User: The target is a signal transduction histidine kinase from Nonomuraea, possibly just one domain of it: MRGGRSLAETLGEDLDEWSARTGITVETWALPDHDVPPRLADGIRRALREALANVERFSRPRVVSVAITVSPSGLRMTVADDGEGTGWELAGLRAVFAELGGRVSANHLPGQGTTLTGVVARAR

The starting binder is a nanobody: QVQLVESGGGLVQAGGSLRLSCAASGFTFPPDQGAWYRQAPGKEREWVAAILILMGSTKYADSVKGRFTISRDNAKNTVYLQMNSLKPEDTAVYYCYVFDVDEYWGQGTQVTVSA

Predicted complex (target, then binder):
Amino acid sequence: MRGGRSLAETLGEDLDEWSARTGITVETWALPDHDVPPRLADGIRRALREALANVERFSRPRVVSVAITVSPSGLRMTVADDGEGTGWELAGLRAVFAELGGRVSANHLPGQGTTLTGVVARAR
Amino acid sequence: QVQLVESGGGLVQAGGSLRLSCAASGFTFPPDQGAWYRQAPGKEREWVAAILILMGSTKYADSVKGRFTISRDNAKNTVYLQMNSLKPEDTAVYYCYVFDVDEYWGQGTQVTVSA
């Protein structure tokens, strides 16, 4: 069991493993530059897994782009692909974001790709 | 309160150019995607162009590729559509679209291209 890994390193490894298994290229534009509370970190990992499952199952893209940032405004997760798929199943993603106190949705442009955006406002 | 205000439409001769602007305000999180849609009389609204804000990538409908360019000025919170080599078939109401977690639409701006 590996200890001492940052959230960014853990997410990067999750992305690398997924990319190797699926053959889909991952472009990582941003990952959190600091650690976050364990509940949020676990939620981010679960949300990413659910988003990538949707990409794999429904979009069949050549490339998926990922940005995950944490700022004073809160968490933002963006997953965008260049696939032609429609009909992403968002129930799992909505459940994860609801547990975190956030929201998620997807915008799909037929034949051009899907962009998923999730946000969690910073807790008081 | 989120607001999108389009401008830059008008009447132009075929072969001409127009630049549309969409000024955005009132967002809690910066928008994730900007886009333009258009709707001609008697037709369904159709997507024209999109830009992913953080990543900078752009996508275009086949009918406008090579003629239209979408861009963004972050300092002004504005998304642009540069429309070149306009054709009568480009005549439509053009709508700014912004996506963060919710969808937001502008009121639309008329573009008329005369033969």
């Amino acid at each position: 069991m590996r200890g001492g890994r940052s959230l960014a390193e853990t997410l990067g490894e999750d992305l690398d493993e997924w990319s190797a298994r699926t053959g889909i290229t991952v472009e990582t534009w941003a990952l959190p530059d600091h650690d976050v509370p364990p509940r949020l970190a676990d939620g981010i990992r679960r949300a990413l897994r659910e988003a990538l499952a949707n990409v794999e199952r429904f979009s069949r893209p050549r490339v998926v782009s990922v940005a995950i940032t944490v700022s004073p405004s809160g968490l933002r997760m963006t997953v965008a692909d260049d696939g032609e798929g429609t009909g992403w199943e968002l129930a799992g993603l909505r459940a994860v974001f609801a547990e975190l106190g956030g929201r998620v949705s997807a915008n799909h442009l037929p034949g051009q790709g899907t962009t998923l955006t999730g946000v969690v406002a910073r807790a008081r | 309160q989120v607001q999108l205000v389009e401008s830059g439409g008008g009447l132009v001769q075929a072969g001409g150019s127009l630049r549309l602007s969409c000024a955005a305000s009132g967002f809690t999180f910066p928008p994730d995607q900007g886009a333009w849609y258009r709707q001609a009389p008697g037709k369904e609204r159709e997507w024209v162009a999109a830009i992913l804000i953080l990543m900078g990538s752009t996508k275009y409908a086949d009918s406008v590729k090579g003629r239209f360019t979408i861009s963004r000025d972050n300092a002004k919170n504005t998304v642009y559509l540069q429309m070149n080599s306009l054709k009568p078939e480009d005549t439509a109401v053009y709508y700014c679209y912004v996506f963060d977690v919710d969808e937001y639409w502008g009121q639309g701006t008329q573009v008329t291209v005369s033969a």

Where does it sit?

Expert: On a face made mostly of beta strands, plus the target's loop residues Trp29 and Asp82. Numbering is sequential along each chain, not by an antibody scheme. All structures and binding outcomes here are predicted, not measured. Each candidate is made from, and compared with, the best design so far, the parent sequence.

User: How's binding affected by giving the binder tyrosine in place of Phe29, leucine in place of Asp32 and threonine in place of Asp100?

Expert: Negatively, the predictions say. Asp32 forms a salt bridge with target Arg76 and hydrogen bonds to Thr78 and Thr117; leucine only rests against them. Tyr29 keeps target Val119 but loses Ser73 and Ala121, while position 100 stays peripheral. Losing polar bonds is a plausible cause, though no replacement is isolated.

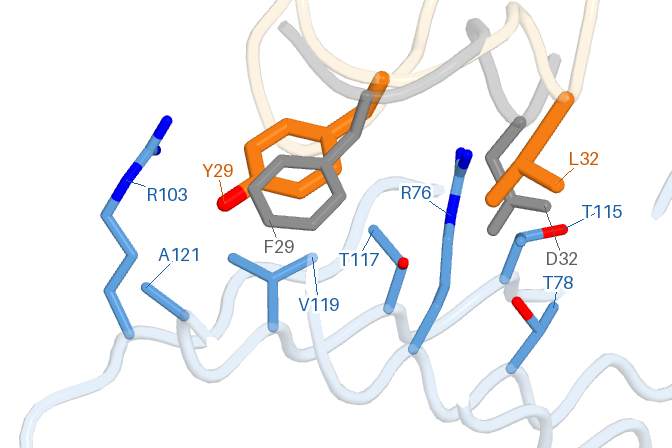
Leu32 and Tyr29 near target Arg76, Thr117 and Val119, with old side chains gray, new ones orange and target residues blue. Only one of the repeated predictions is pictured each time, with dashes for its possible hydrogen bonds; the text counts only contacts that most of the models share.

User: If you tried proline in place of Thr28, what outcome for binding would you anticipate?

Expert: Essentially no predicted change. Either residue only grazes target Ser73, so little seems at stake. The parent sequence stays.

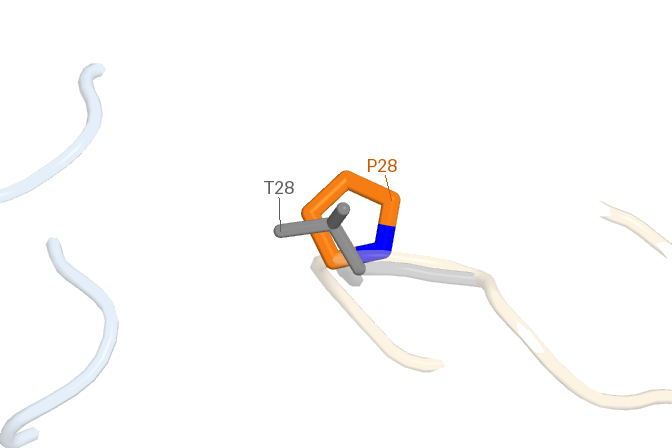
Proline in place of Thr28, with no target residue close enough to draw.

User: Can I order asparagine in place of Tyr97, glutamine in place of Phe99 and leucine in place of Asp102 without worrying about losing binding?

Expert: No, predicted binding drops. Asn97 loses tyrosine's hydrogen bond to target Asn107. Phe99 covers target Ser105, Ala106 and Asn107, but glutamine reaches only the last. Leu102 cannot keep the salt bridge with target Arg103, and binder Val101 loses its backbone hydrogen bond to Ser105. CDR3 apparently loosens along that whole strand.

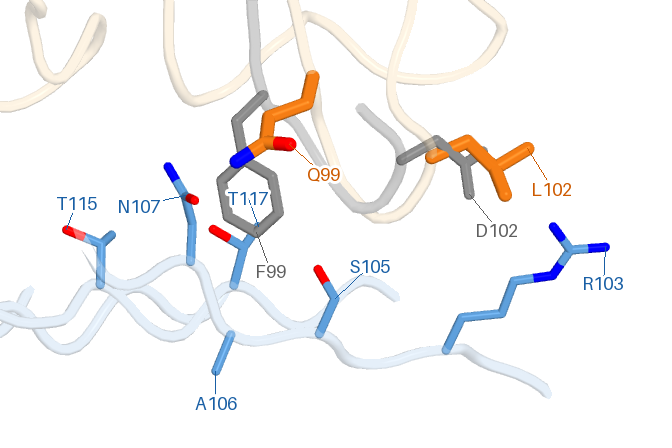
Gln99 and Leu102 near target Arg103, Ser105, Ala106 and Asn107.

User: How's binding affected by valine in place of Phe99 and proline in place of Asp102?

Expert: Very negatively in the prediction, which cannot place the binder reliably. Valine lacks the ring that lies over target Ser105 to Asn107, and proline removes the charge facing Arg103 while constraining the backbone. Either could be responsible.

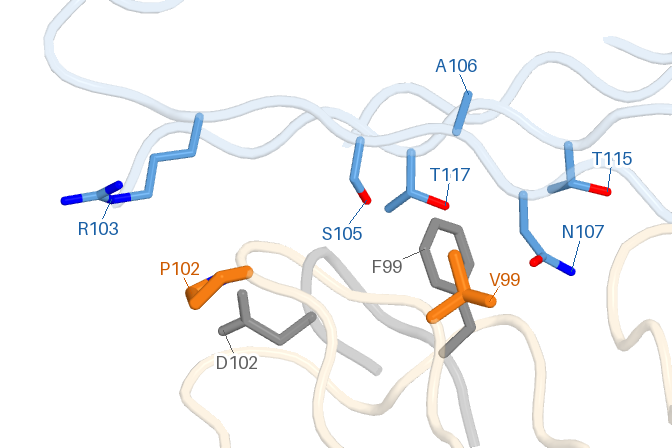
Val99 and Pro102 with target Arg103, Ser105 and Asn107.

User: What would you anticipate from aspartate in place of Leu52?

Expert: A predicted decline. Leucine brushes target Ala80 and Thr115, whereas aspartate makes no lasting contact. So little contact hardly explains the loss, but a charge may be costly beside these uncharged residues.

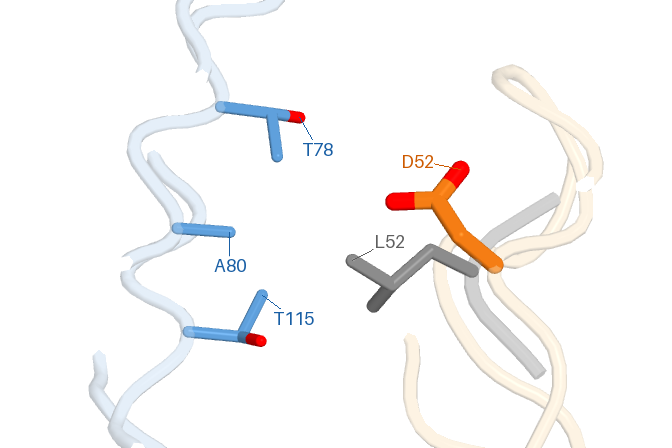
Asp52 near target Thr78, Ala80 and Thr115.

User: Can I safely order isoleucine in place of both Phe29 and Leu54?

Expert: No, predicted binding falls sharply, and the binder's placement becomes uncertain. Phe29 lies against target Ser73, Val119 and Ala121, while Leu54 has no consistent contact in this parent sequence. Isoleucine is hydrophobic too, so shape may matter: it has no ring and branches close to the backbone.

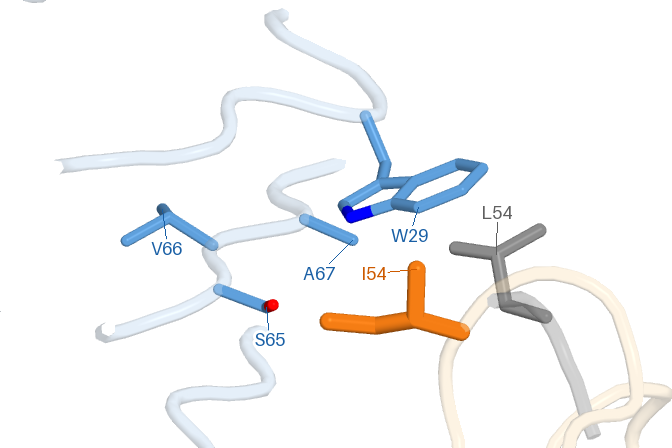
Ile54 near target Trp29, Ser65, Val66 and Ala67.

User: How's binding affected by glycine in place of Leu52 and threonine in place of Asp102?

Expert: Negatively, by prediction, with no dependable binding arrangement. Glycine removes the side chain near target Ala80 and Thr115, and threonine cannot form the salt bridge with Arg103. Their separate effects are unknown.

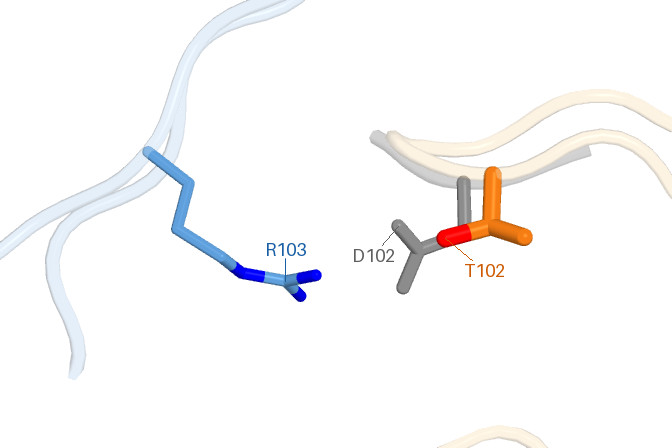
Thr102 beside target Arg103.

User: If you tried tryptophan in place of both Asp32 and Val101, what would you anticipate?

Expert: A large predicted decline, with no trustworthy fit. Asp32 bonds to target Arg76, Thr78 and Thr117, and Val101 nestles against Arg103, Val104 and Val119. Two bulky rings probably crowd spots that suit small residues.

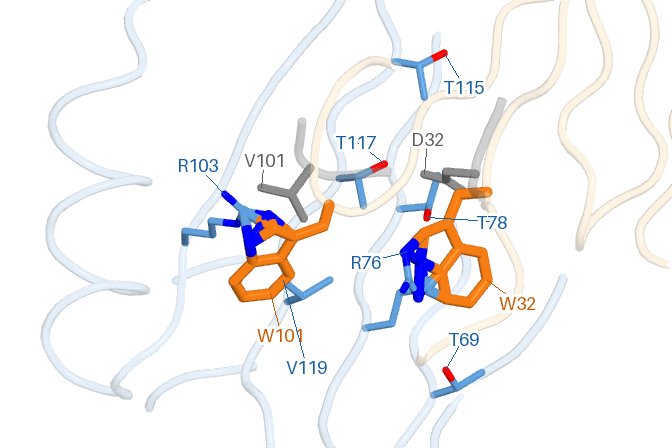
Trp32 and Trp101 among target Arg76, Arg103, Thr117 and Val119.

User: Can I order tryptophan in place of Phe29 without losing binding?

Expert: No, binding is expected to drop. The larger ring holds none of phenylalanine's contacts with target Ser73, Val119 and Ala121, suggesting it doesn't fit. Binder Pro30 also loses its backbone hydrogen bond to target Arg76, and a new salt bridge from binder Asp100 to that arginine apparently doesn't compensate.

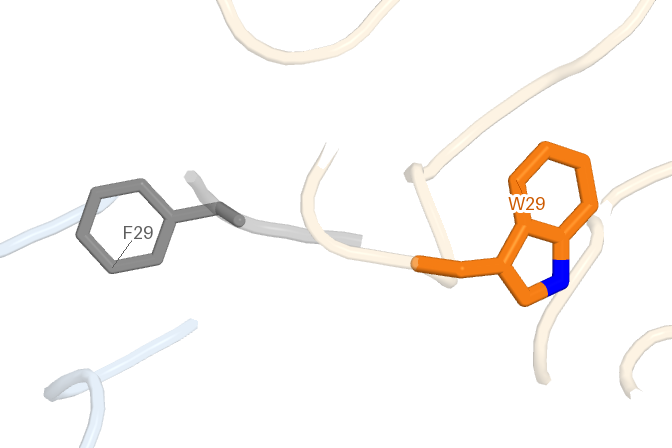
Tryptophan in place of Phe29, with the old binder laid onto the new pose and no target residue close enough to draw.

User: How's binding affected by serine in place of Asp32 and threonine in place of Asp100?

Expert: Positively, in the prediction, so this becomes the parent sequence. Serine gives up the salt bridge with target Arg76 and the bond to Thr78, but still hydrogen bonds to Thr117. Thr100 only skims target Ser105 and Thr117. Meanwhile, the binder's Pro31 backbone bonds to Arg76, its Phe29 leans on that arginine, and its Phe99 reaches target Thr115. The salt bridge is dispensable here; perhaps shedding two charges lets the loops settle better.

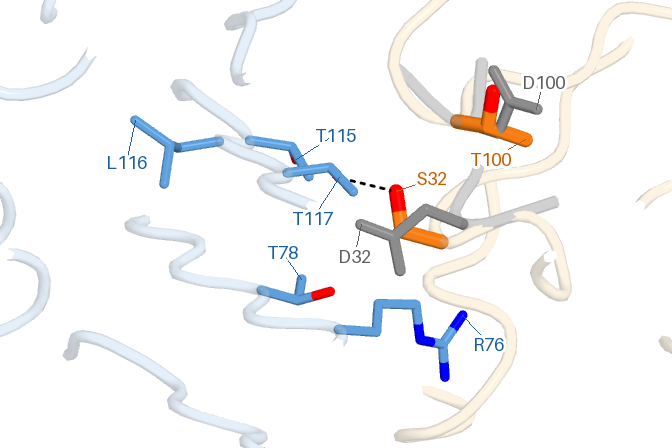
Ser32 and Thr100 near target Arg76, Thr78 and Thr117.

User: What would you anticipate from valine in place of both Gln33 and Leu52, with arginine in place of Gly56?

Expert: A predicted improvement, and all three carry forward. Val33 trades a hydrogen bond with target Asn107 for packing against Asn107 and Thr115. Val52 touches target Ala80 more lightly than leucine, and Arg56 lies against target Trp29, where glycine had no stable contact. Binder Ser32 adds a hydrogen bond to target Arg76, Ala50 meets target Leu109, and Leu54's backbone bonds to target Trp29, although binder Met55 leaves that ring and Ser65. Arginine often pairs well with aromatic rings, but the credit belongs to the set.

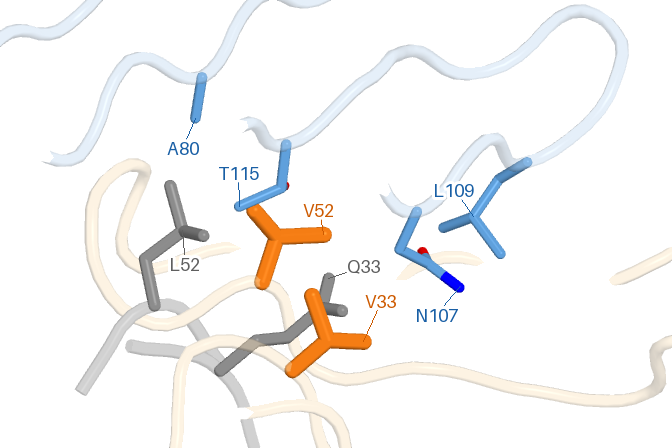
Val33 and Val52 near target Ala80, Asn107, Leu109 and Thr115.

User: Can I order threonine in place of Ser32 and tryptophan in place of Lys59 without worry?

Expert: No, predicted binding drops steeply. Thr32 keeps the hydrogen bond to target Thr117 and touches Thr78, but loses the bond to Arg76. Trp59 contacts target Asp82 and Gln112, without lysine's hydrogen bond to the Gln112 backbone. Extra packing seems a poor exchange for those bonds.

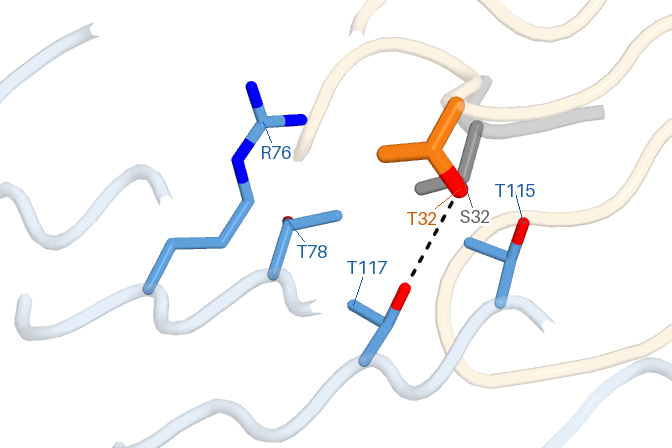
Thr32 near target Arg76, Thr78 and Thr117.

User: How's binding affected by tyrosine in place of Pro31, glycine in place of Leu54 and histidine in place of Val101?

Expert: Very negatively, with no convincing predicted complex. Pro31 only brushes target Arg76, but Leu54 now spans target Trp29, Ser65 to Ala67, Thr78 and Ala80. Glycine would leave that patch bare, while histidine may crowd valine's niche by target Val104 and Val119.

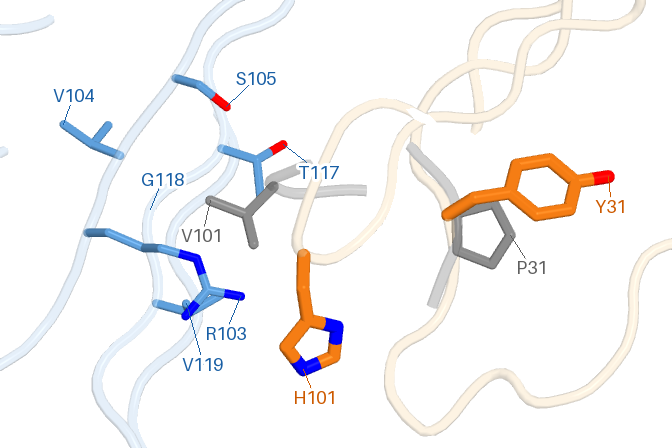
His101 and Tyr31, laid onto the earlier design's pose, with target Arg103, Val104 and Val119.

User: If you tried valine in place of Phe29 and glycine in place of Arg56, what would you anticipate?

Expert: A large predicted decline. Val29 still touches target Val119 and adds Arg76, but Gly56 lets go of target Trp29. Binder Leu54 loses its backbone bond to that tryptophan, and Ala50 leaves target Leu109. Arg56 may therefore steady CDR2, though losing the phenylalanine ring could also matter.

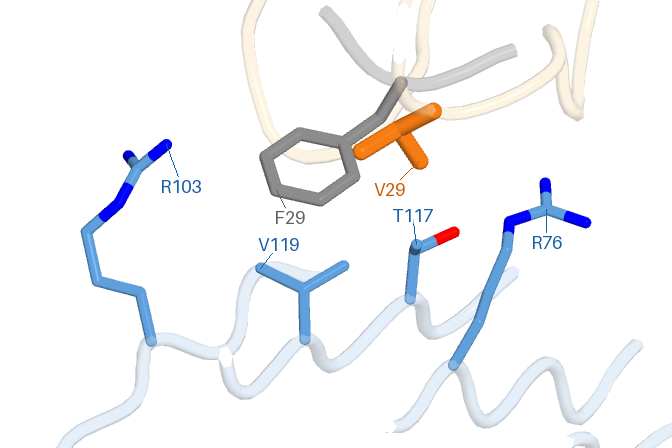
Val29 near target Arg76 and Val119.

User: Can I order serine in place of Val33, tryptophan in place of Lys59 and glutamine in place of Asp102 and keep binding?

Expert: No, a large drop is predicted. Ser33 loses target Thr115 and hardly reaches Asn107. Trp59 again lacks the bond to the target's Gln112 backbone, and Gln102 reduces the Arg103 salt bridge to a hydrogen bond. Binder Phe29 gains target Gly74 and Ala121, apparently too little to offset three weakened sites.

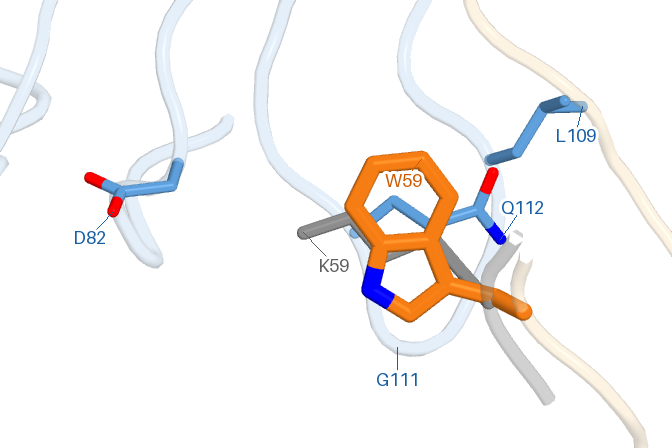
Trp59 near target Asp82, Leu109 and Gln112.

User: How's binding affected by tyrosine in place of Phe29 on its own?

Expert: Positively, the predictions say, making this the parent sequence. Both rings rest on target Val119, so the contacts don't explain the gain. Tyr29 and Thr100 have now both appeared in improved designs, which casts suspicion on Leu32 in the first candidate, although the surrounding sequence differs.

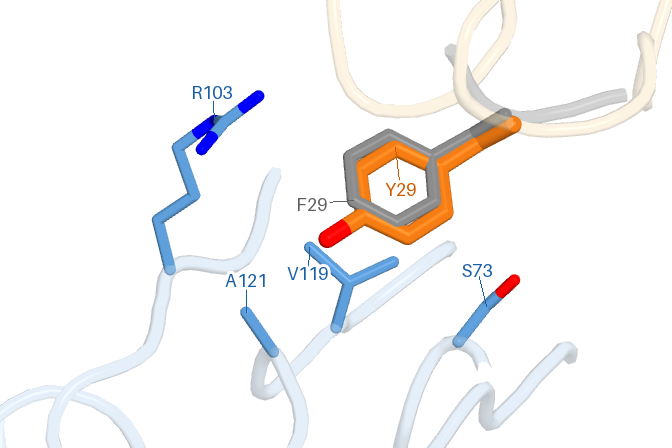
Tyr29 near target Ser73, Val119 and Ala121.

User: What would you anticipate from glycine in place of Pro30, leucine in place of Met55 and tryptophan in place of Phe99?

Expert: A large predicted decline. Gly30 keeps the backbone bond to target Arg76 but loses proline's packing there. Leu55 retains target Ala80 to Asp82 but misses Val63. Trp99 keeps phenylalanine's contacts and adds target Leu116, while binder Trp47 shifts from target Leu109 and Gln112 to Pro110. A floppier CDR1 or a displaced framework could explain it.

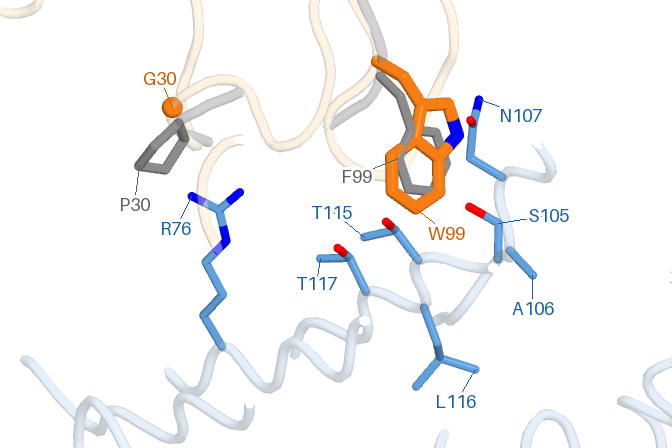
Trp99 and Gly30 near target Arg76, Asn107, Leu116 and Thr117.

User: Which design comes out best?

Expert: The one carrying Tyr29, Ser32, Val33, Val52, Arg56 and Thr100. It is predicted to bind far better than the start, with a confidently modelled interface: QVQLVESGGGLVQAGGSLRLSCAASGFTYPPSVGAWYRQAPGKEREWVAAIVILMRSTKYADSVKGRFTISRDNAKNTVYLQMNSLKPEDTAVYYCYVFTVDEYWGQGTQVTVSA

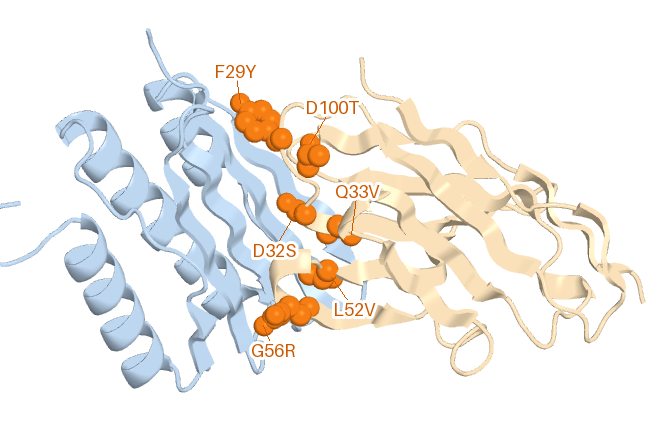
The final complex, target pale blue and binder pale orange, with side chains that differ from the start as orange spheres.

User: What does this target want from a binder?

Expert: The predictions favor a close fit across its strands, though many preferences rest on combined replacements. In CDR1, they favor tyrosine at 29 on target Val119, prolines at 30 and 31 with backbone bonds to target Arg76, a small serine at 32 bonding to Arg76 and Thr117, and valine at 33 against Asn107 and Thr115.

In CDR2, they favor a modest hydrophobic residue at 52, Leu54 and Met55 covering the patch around target Ala80, Arg56 against target Trp29, and Lys59 by target Gln112. Framework Trp47 covers target Leu109.

In CDR3, they favor Tyr97 and Phe99 around target Asn107, Thr100 with its backbone bonded to target Thr117, a compact Val101 by target Val119, and a negative charge at 102 for target Arg103.

The clearest things to avoid are tryptophan at 29 and aspartate at 52. Every candidate that introduces tryptophan or glycine, or replaces Phe99, Val101 or Asp102, is also predicted to bind worse.